Scientist: The target is the B-block binding subunit of TFIIIC domain-containing protein from Sulfolobaceae: MDETIEEFLSTPLKLLLIIAKYGDNGIAQYDLIYNTRMSSGTVLKHTKLLADKGLIQIIETKTEVGSKKKIFKITEKGKRVVEEINKLLNDINVVEVT

The starting binder is a nanobody: QVQLVESGGGLVQAGDSLRLACAASGITFSVYNMGWFRQAPGKEREYIARISPRGRSTYYADSVKGRYTISRDNAKNTAYLQMNSLKPEDTANYYCAANYYYVDTSDPSSYVYWGQGTQVTVSS

This is the structural model for those sequences.
């Protein structure tokens, strides 16, 4: 992702774009924290905001050893929002790298 | 409502050429990366080519580089894969896929829209 484009987006919207990449399969919380290099507190805060707005679904399950595991999955509303952001990002980055 | 529909597959002989097309509807086609993947029976899906939204950047896997050419016609909402000098090992189901402008990865799980596939069979 272009560094300039990332500077235009707030943290919750960047998380939404990352979650959207995993489509209907979603992404586990651990992998989201690892892939973003954000603190767990930051990830939990903003994924809660995204879920409260109906942009993602938080699915709780258990690991093989019984620990709680969270998976973040984009909703249909979230996909529509990402489509509009995708259009915006394309418009503000009018020059492709050759 | 998003549809990606591949066409142009078939049975050909080694050394032949084929041109695949991927017609898109339900998205703003011109702002998506378009990719081509293939999967032979019993094998993992292979990422083979990608073209950026304006067509200025392309990628090819080593297995097809020099033989395949990806292109797009944004006025027709269609991506193309020209396949030349086909070999029996090119036999596979070929899928087109779309991913967001901001995503630049070959990981199949990052592509959000997929076609149904078109079969290419290359006989010796």
């Amino acid at each position: 992702m272009d560094e300039t484009i990332e500077e235009f987006l707030s943290t919750p919207l960047k998380l939404l774009l990352i979650i959207a990449k995993y489509g209907d399969n979603g992404i586990a919380q651990y992998d989201l924290i690892y892939n973003t290099r954000m603190s767990s507190g930051t990830v939990l805060k903003h994924t809660k905001l995204l879920a409260d707005k109906g942009l993602i679904q938080i699915i709780e399950t258990k690991t093989e050893v019984g620990s709680k595991k969270k998976i973040f999955k984009i909703t249909e509303k979230g996909k529509r929002v990402v489509e509009e952001i995708n259009k915006l990002l394309n418009d503000i980055n009018v020059v492709e790298v050759t | 409502q998003v549809q990606l529909v591949e066409s142009g597959g078939g049975l050909v002989q080694a050394g032949d050429s084929l041109r695949l097309a991927c017609a898109a509807s339900g998205i703003t086609f011109s702002v998506y990366n378009m990719g081509w993947f293939r999967q032979a029976p019993g094998k993992e899906r292979e990422y083979i080519a990608r073209i950026s939204p304006r067509g200025r950047s392309t990628y090819y896997a080593d297995s097809v580089k020099g033989r395949y050419t990806i292109s797009r016609d944004n006025a027709k909402n269609t991506a193309y894969l020209q396949m030349n000098s086909l070999k029996p090992e090119d036999t596979a189901n070929y899928y087109c896929a779309a991913n967001y402008y901001y995503v630049d990865t070959s990981d199949p799980s990052s592509y959000v829209y997929w076609g149904q596939g078109t079969q290419v069979t290359v006989s010796s």

Where is the site?

Colleague: It spans helical target residues, including Leu17, Ala20, Lys21, Lys79, Val82, Glu83 and Asn86, and loop stretches Gly23 to Asn25 and Val94 to Val97. Numbering is sequential along each chain, with no antibody scheme. All structures and binding effects here are computed rather than measured.

Scientist: The starting binder has no reliable pose, so its contacts are unknown. What does the binder mutation Tyr32→Lys do in CDR1?

Colleague: It underperforms in silico. The pose stays uncertain, so no contact explains why.

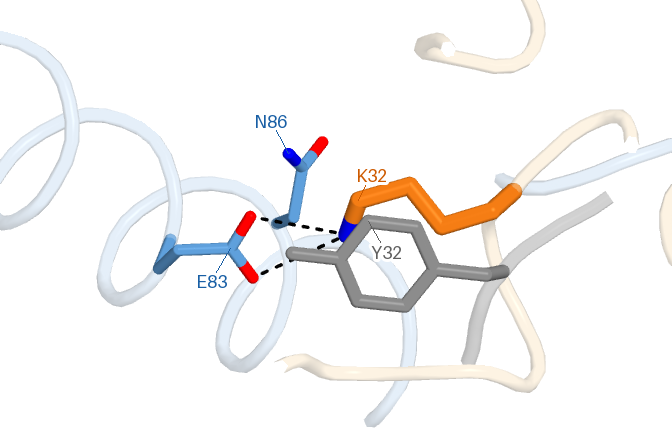
Tyr32→Lys is shown with the old side chain gray, the new one orange, and target Glu83 and Asn86 blue. In every panel, a dashed line is a polar contact in that particular model; only those that persist from model to model count as bonds in the text.

Scientist: And Tyr32→Ser/Arg54→Met, reaching into CDR2?

Colleague: Computed binding goes down, again without a dependable pose to interpret.

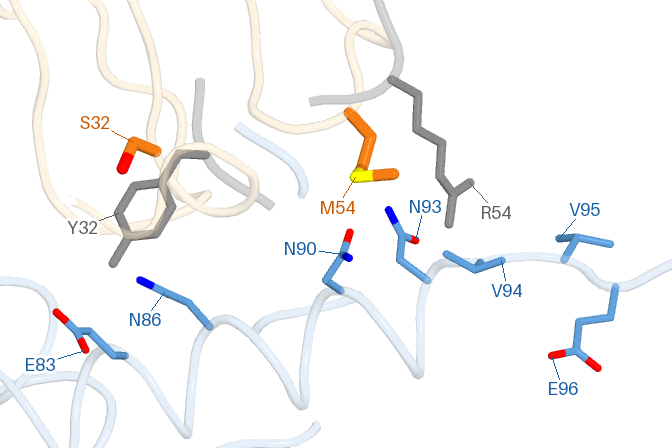
Tyr32→Ser/Arg54→Met is shown with target Glu83, Asn86, Asn90 and Glu96.

Scientist: What about Ser52→Arg/Tyr102→Val, in CDR2 and CDR3?

Colleague: The calculation disfavors it, and its placement is unresolved. The starting sequence remains the running best.

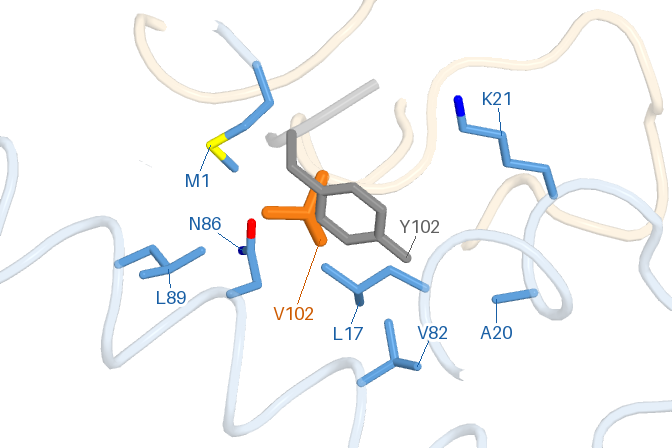
Tyr102→Val is shown with target Leu17, Lys21, Val82 and Asn86.

Scientist: Tyr100 in CDR3 likewise has no assignable contacts. How does Tyr100→Phe fare?

Colleague: It outperforms the start in silico and becomes the running best. A defined pose emerges, with Phe100 against target Ala20, Lys79 and Val82. Those small nonpolar side chains and lysine's hydrocarbon stem probably suit a ring without a hydroxyl, which is costly to bury unpaired.

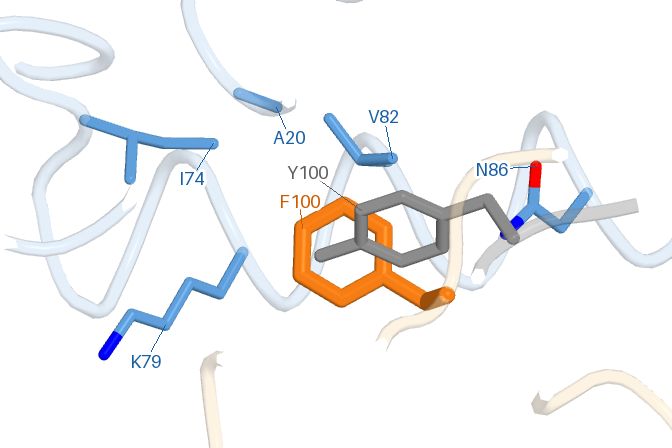
Tyr100→Phe is shown with target Ala20, Lys79 and Val82.

Scientist: Binder Arg54 now hydrogen-bonds to target Asn90 and Asn93, and meets Glu96 through packing and a backbone hydrogen bond. What about Arg54→Lys?

Colleague: Computed binding goes up, and Lys54 joins Phe100 in the running best. It lies against target Val97 and Thr98, pairing backbones with Thr98. The charge is unchanged, so the slimmer side chain may simply fit the target's tail better.

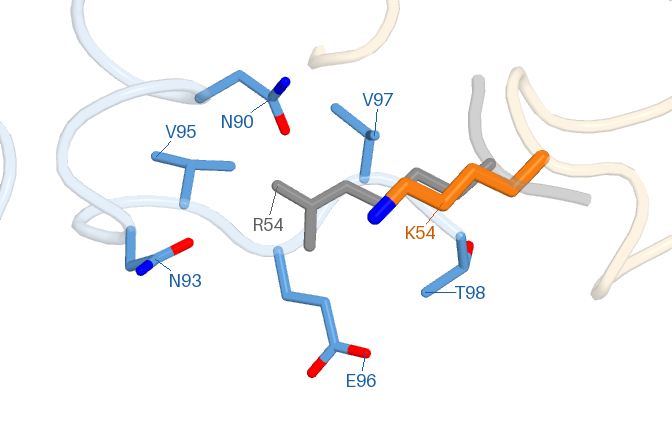
Arg54→Lys is shown with target Asn90, Asn93, Glu96, Val97 and Thr98.

Scientist: Binder Pro53 touches target Val97, while Phe100 covers its nonpolar patch. What happens with Pro53→Leu/Phe100→Tyr?

Colleague: Computed binding drops sharply, and the mutant cannot be placed reliably. Restoring the hydroxyl, losing proline's rigidity, or both could be responsible.

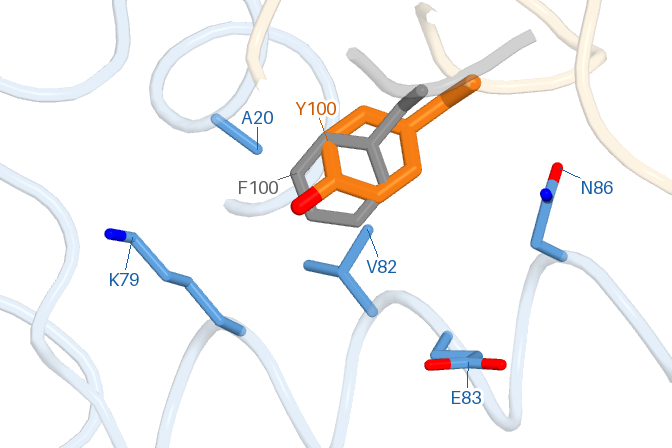
Phe100→Tyr is shown with target Ala20, Lys79 and Val82.

Scientist: Ser57 in CDR2 only grazes target Thr98. And Ser57→Arg?

Colleague: It is disfavored by the calculation. Arg57 rests on Thr98, and new contacts appear with target Lys21, Leu89 and Asn90, so the contacts leave the decline unexplained.

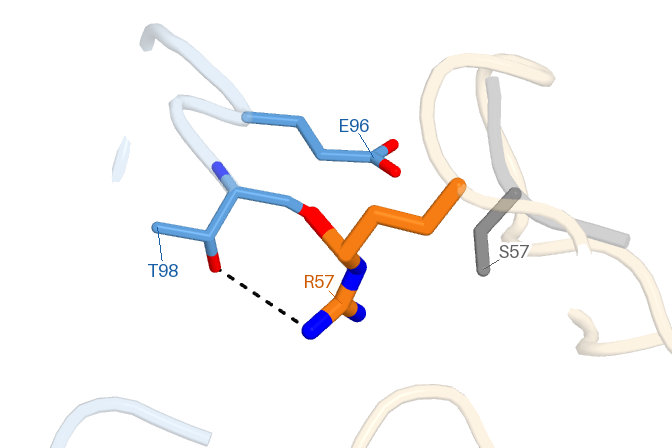
Ser57→Arg is shown with target Glu96 and Thr98.

Scientist: Tyr101 in CDR3 lies against target Asn86, Val95 and Val97. What does Tyr101→Ile do?

Colleague: It underperforms in silico, so tyrosine stays. Ile101 touches target Asn86, Asn90 and Val95, and its backbone hydrogen-bonds to Asn86, but it misses Val97. The longer aromatic side chain may bridge helix and tail better.

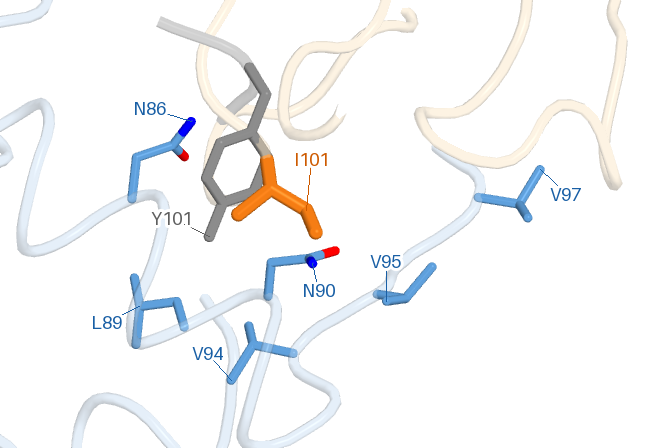
Tyr101→Ile is shown with target Asn86, Asn90, Val95 and Val97.

Scientist: Also in CDR3, Asn99 has no consistent target contact, and Ser109 touches target Asn25. How about Asn99→Gln/Ser109→Gly?

Colleague: The calculation strongly favors it, and both mutations enter the running best. Gln99 still lacks a steady partner, while Gly109 skims target Lys21 through Asn25. Elsewhere, binder Val31 gains target Asn90, and binder Pro53 and Lys54 engage target Val95. Glycine might let the loop settle differently, or glutamine might reshape it internally; their contributions cannot be separated.

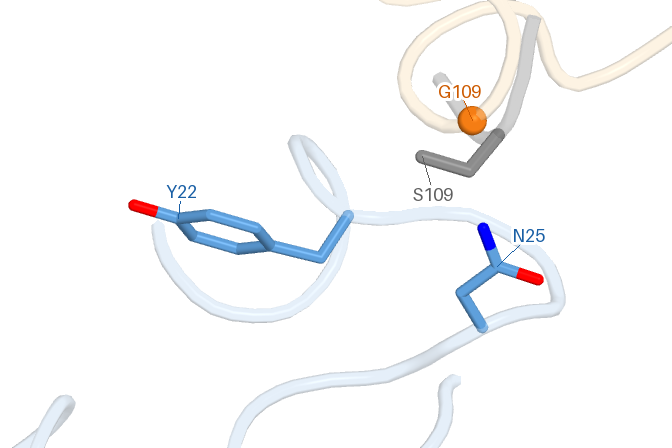
Ser109→Gly is shown with target Tyr22 and Asn25.

Scientist: Val112 in CDR3 leans on target Lys79. What comes of Val112→Phe?

Colleague: Computed binding falls far below the running best. The ring reaches target Ala20, Gly23 and Ile74 as well as Lys79, but CDR2 shifts from target Val95 and Glu96 toward Val97 and Thr98. The added bulk seems to disturb the binder's overall seating.

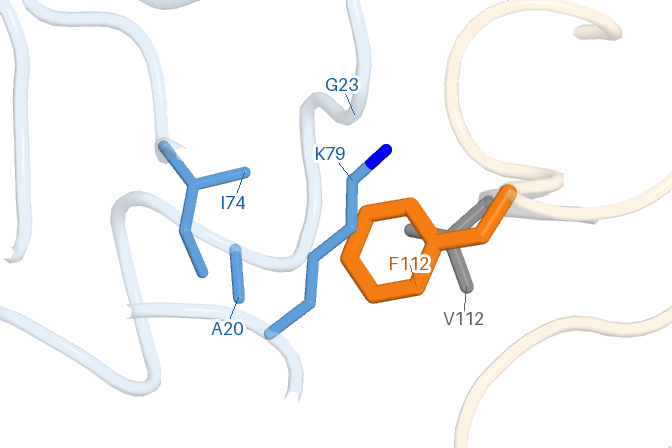
Val112→Phe is shown with target Ala20, Gly23, Ile74 and Lys79.

Scientist: Neighboring binder Tyr113 also touches target Lys79. And Tyr113→Phe?

Colleague: Computed binding is essentially unchanged, and the running best keeps tyrosine. Phenylalanine preserves the contact, suggesting the hydroxyl adds little.

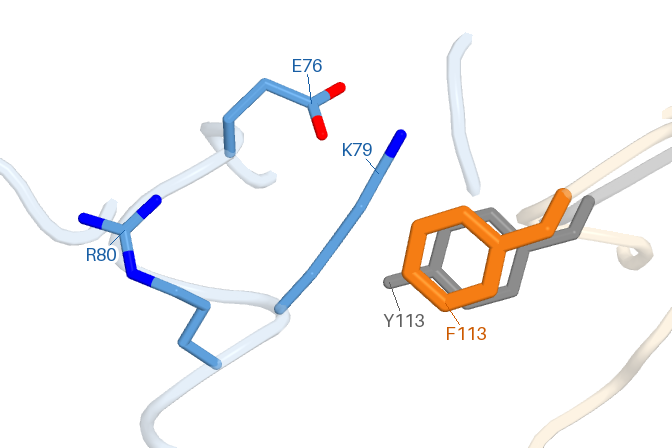
Tyr113→Phe is shown with target Glu76, Lys79 and Arg80.

Scientist: Binder Tyr102 hydrogen-bonds to the backbone of target Leu17 and nestles among Leu17, Lys21, Val82 and Asn86. Binder Gly109 just brushes the target. What about Tyr102→Phe/Gly109→Ala?

Colleague: That mutant is strongly disfavored by the calculation. Phe102 keeps the packing but loses the hydrogen bond, while Ala109 pairs backbones with target Asp24 and touches Asn25. This pair alone cannot show which mutation is costly.

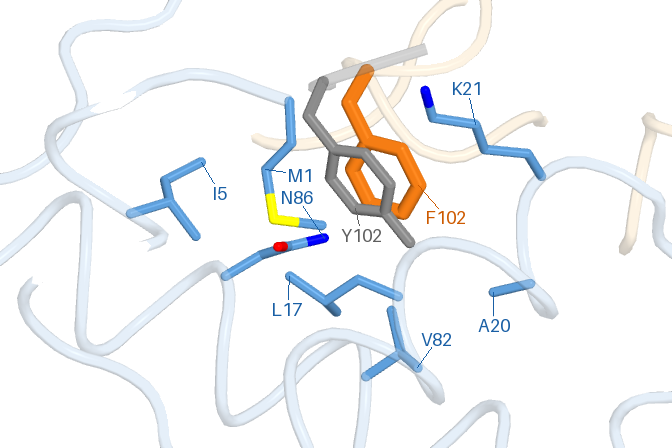
Tyr102→Phe is shown with target Leu17, Lys21, Val82 and Asn86.

Scientist: And Tyr102→Phe alone, starting from those same contacts?

Colleague: It also underperforms badly in silico, so removing the hydroxyl is enough. The ring keeps its neighbors, but the bond to target Leu17 disappears and CDR2 shifts along the target's tail. That bond probably anchors the pose by satisfying a backbone polar group.

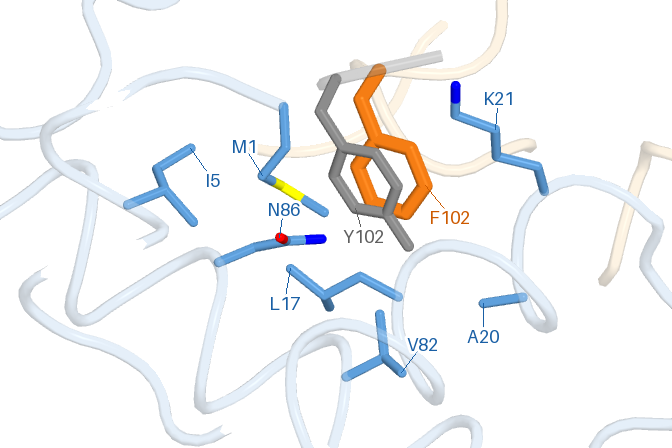
Tyr102→Phe alone is shown with target Leu17, Lys21, Val82 and Asn86.

Scientist: Binder Tyr32 both touches and hydrogen-bonds to target Glu83. What does Tyr32→Phe do?

Colleague: It comes out about level in silico, so Tyr32 stays. Phe32 keeps the packing without the bond, and the backbone of binder Gly26 gains a hydrogen bond to target Arg80. The lost bond may be minor, or compensated.

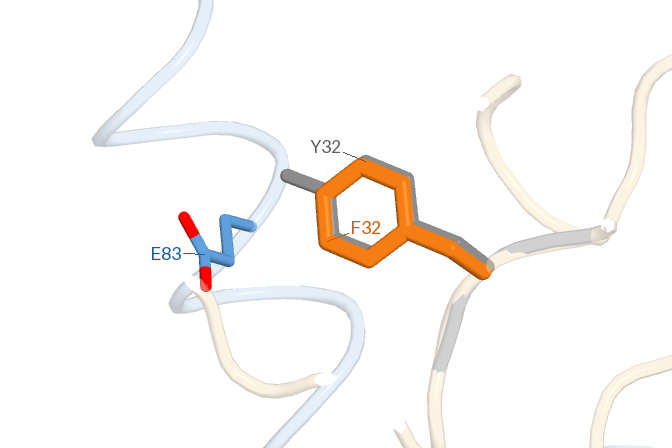
Tyr32→Phe is shown with target Glu83.

Scientist: Ser110 in CDR3 makes only glancing contact with target Lys21. How does Ser110→Trp fare?

Colleague: Computed binding goes down steeply. Trp110 lies on target Lys21 and Tyr22, but binder Val31 loses target Asn86 and Asn90, and binder Ser52 trades target Glu96 for Thr98. Accommodating the large ring probably displaces the other loops.

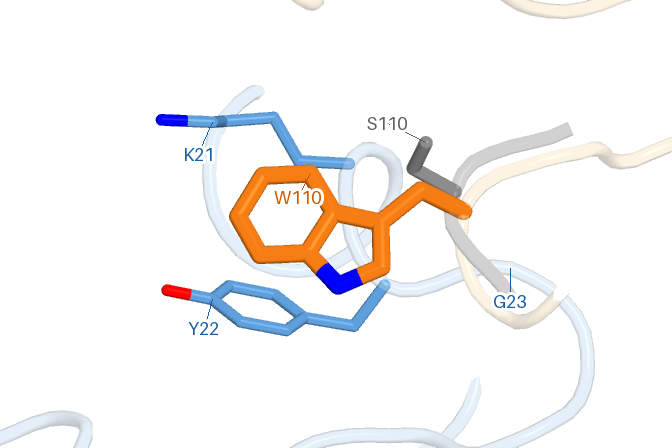
Ser110→Trp is shown with target Lys21, Tyr22 and Gly23.

Scientist: Binder Phe100 contacts target Ala20, Lys79 and Val82, sharing Lys79 with binder Val112. What about Phe100→Tyr/Val112→Leu?

Colleague: The calculation disfavors it heavily. Tyr100 exchanges target Lys79 for Asn86, Leu112 only skims target Ala20, Lys21 and Gly23, and binder Thr28 loses its hold on target Glu83. An unwelcome hydroxyl fits the earlier results at position 100, though leucine may contribute.

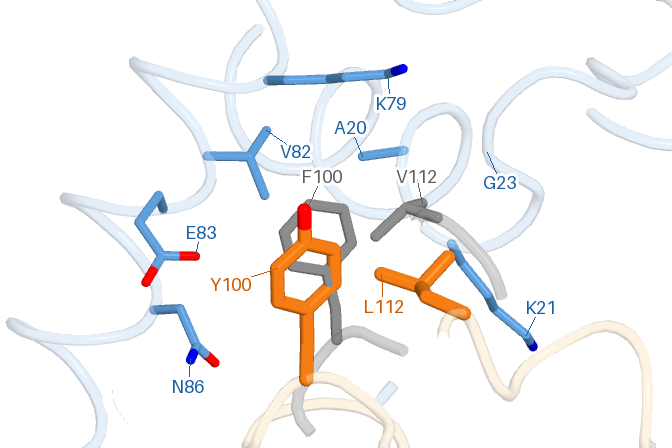
Phe100→Tyr/Val112→Leu is shown with target Ala20, Lys79, Val82, Glu83 and Asn86.

Scientist: Which design is best overall?

Colleague: The one carrying Arg54→Lys/Asn99→Gln/Tyr100→Phe/Ser109→Gly, which far outperforms the start in silico and has a confidently predicted interface: QVQLVESGGGLVQAGDSLRLACAASGITFSVYNMGWFRQAPGKEREYIARISPKGRSTYYADSVKGRYTISRDNAKNTAYLQMNSLKPEDTANYYCAAQFYYVDTSDPGSYVYWGQGTQVTVSS

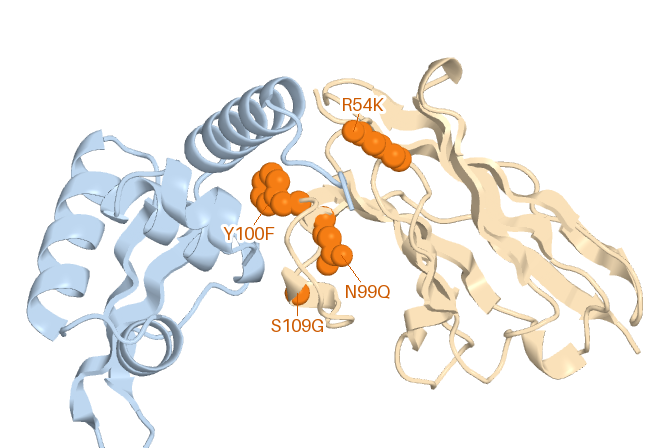
The whole final complex shows the target pale blue, the binder pale orange, and side chains differing from the start as orange spheres.

Scientist: So what does this target want from a binder?

Colleague: The predictions favor an aromatic CDR3 core: Phe100 on target Ala20, Lys79 and Val82, Tyr101 across target Asn86 and Val95, and Tyr102 bonding to the target's Leu17 backbone. Beside these, they favor compact Val112 and accept either tyrosine or phenylalanine at 113, against target Lys79. Gln99 and Gly109 are favored as a pair.

In CDR1, Thr28 and Tyr32 hold target Glu83, though phenylalanine also serves at 32, and Val31 covers target Asn86 and Asn90. In CDR2, Ser52, Pro53, Lys54 and Arg56 grip target Val95 and Glu96 through packing and hydrogen bonds, with lysine preferred over arginine at 54.

The predictions argue against adding a hydroxyl at binder position 100, removing it at 102, or placing bulky rings at 110 or 112, where new local contacts come with losses elsewhere in the interface.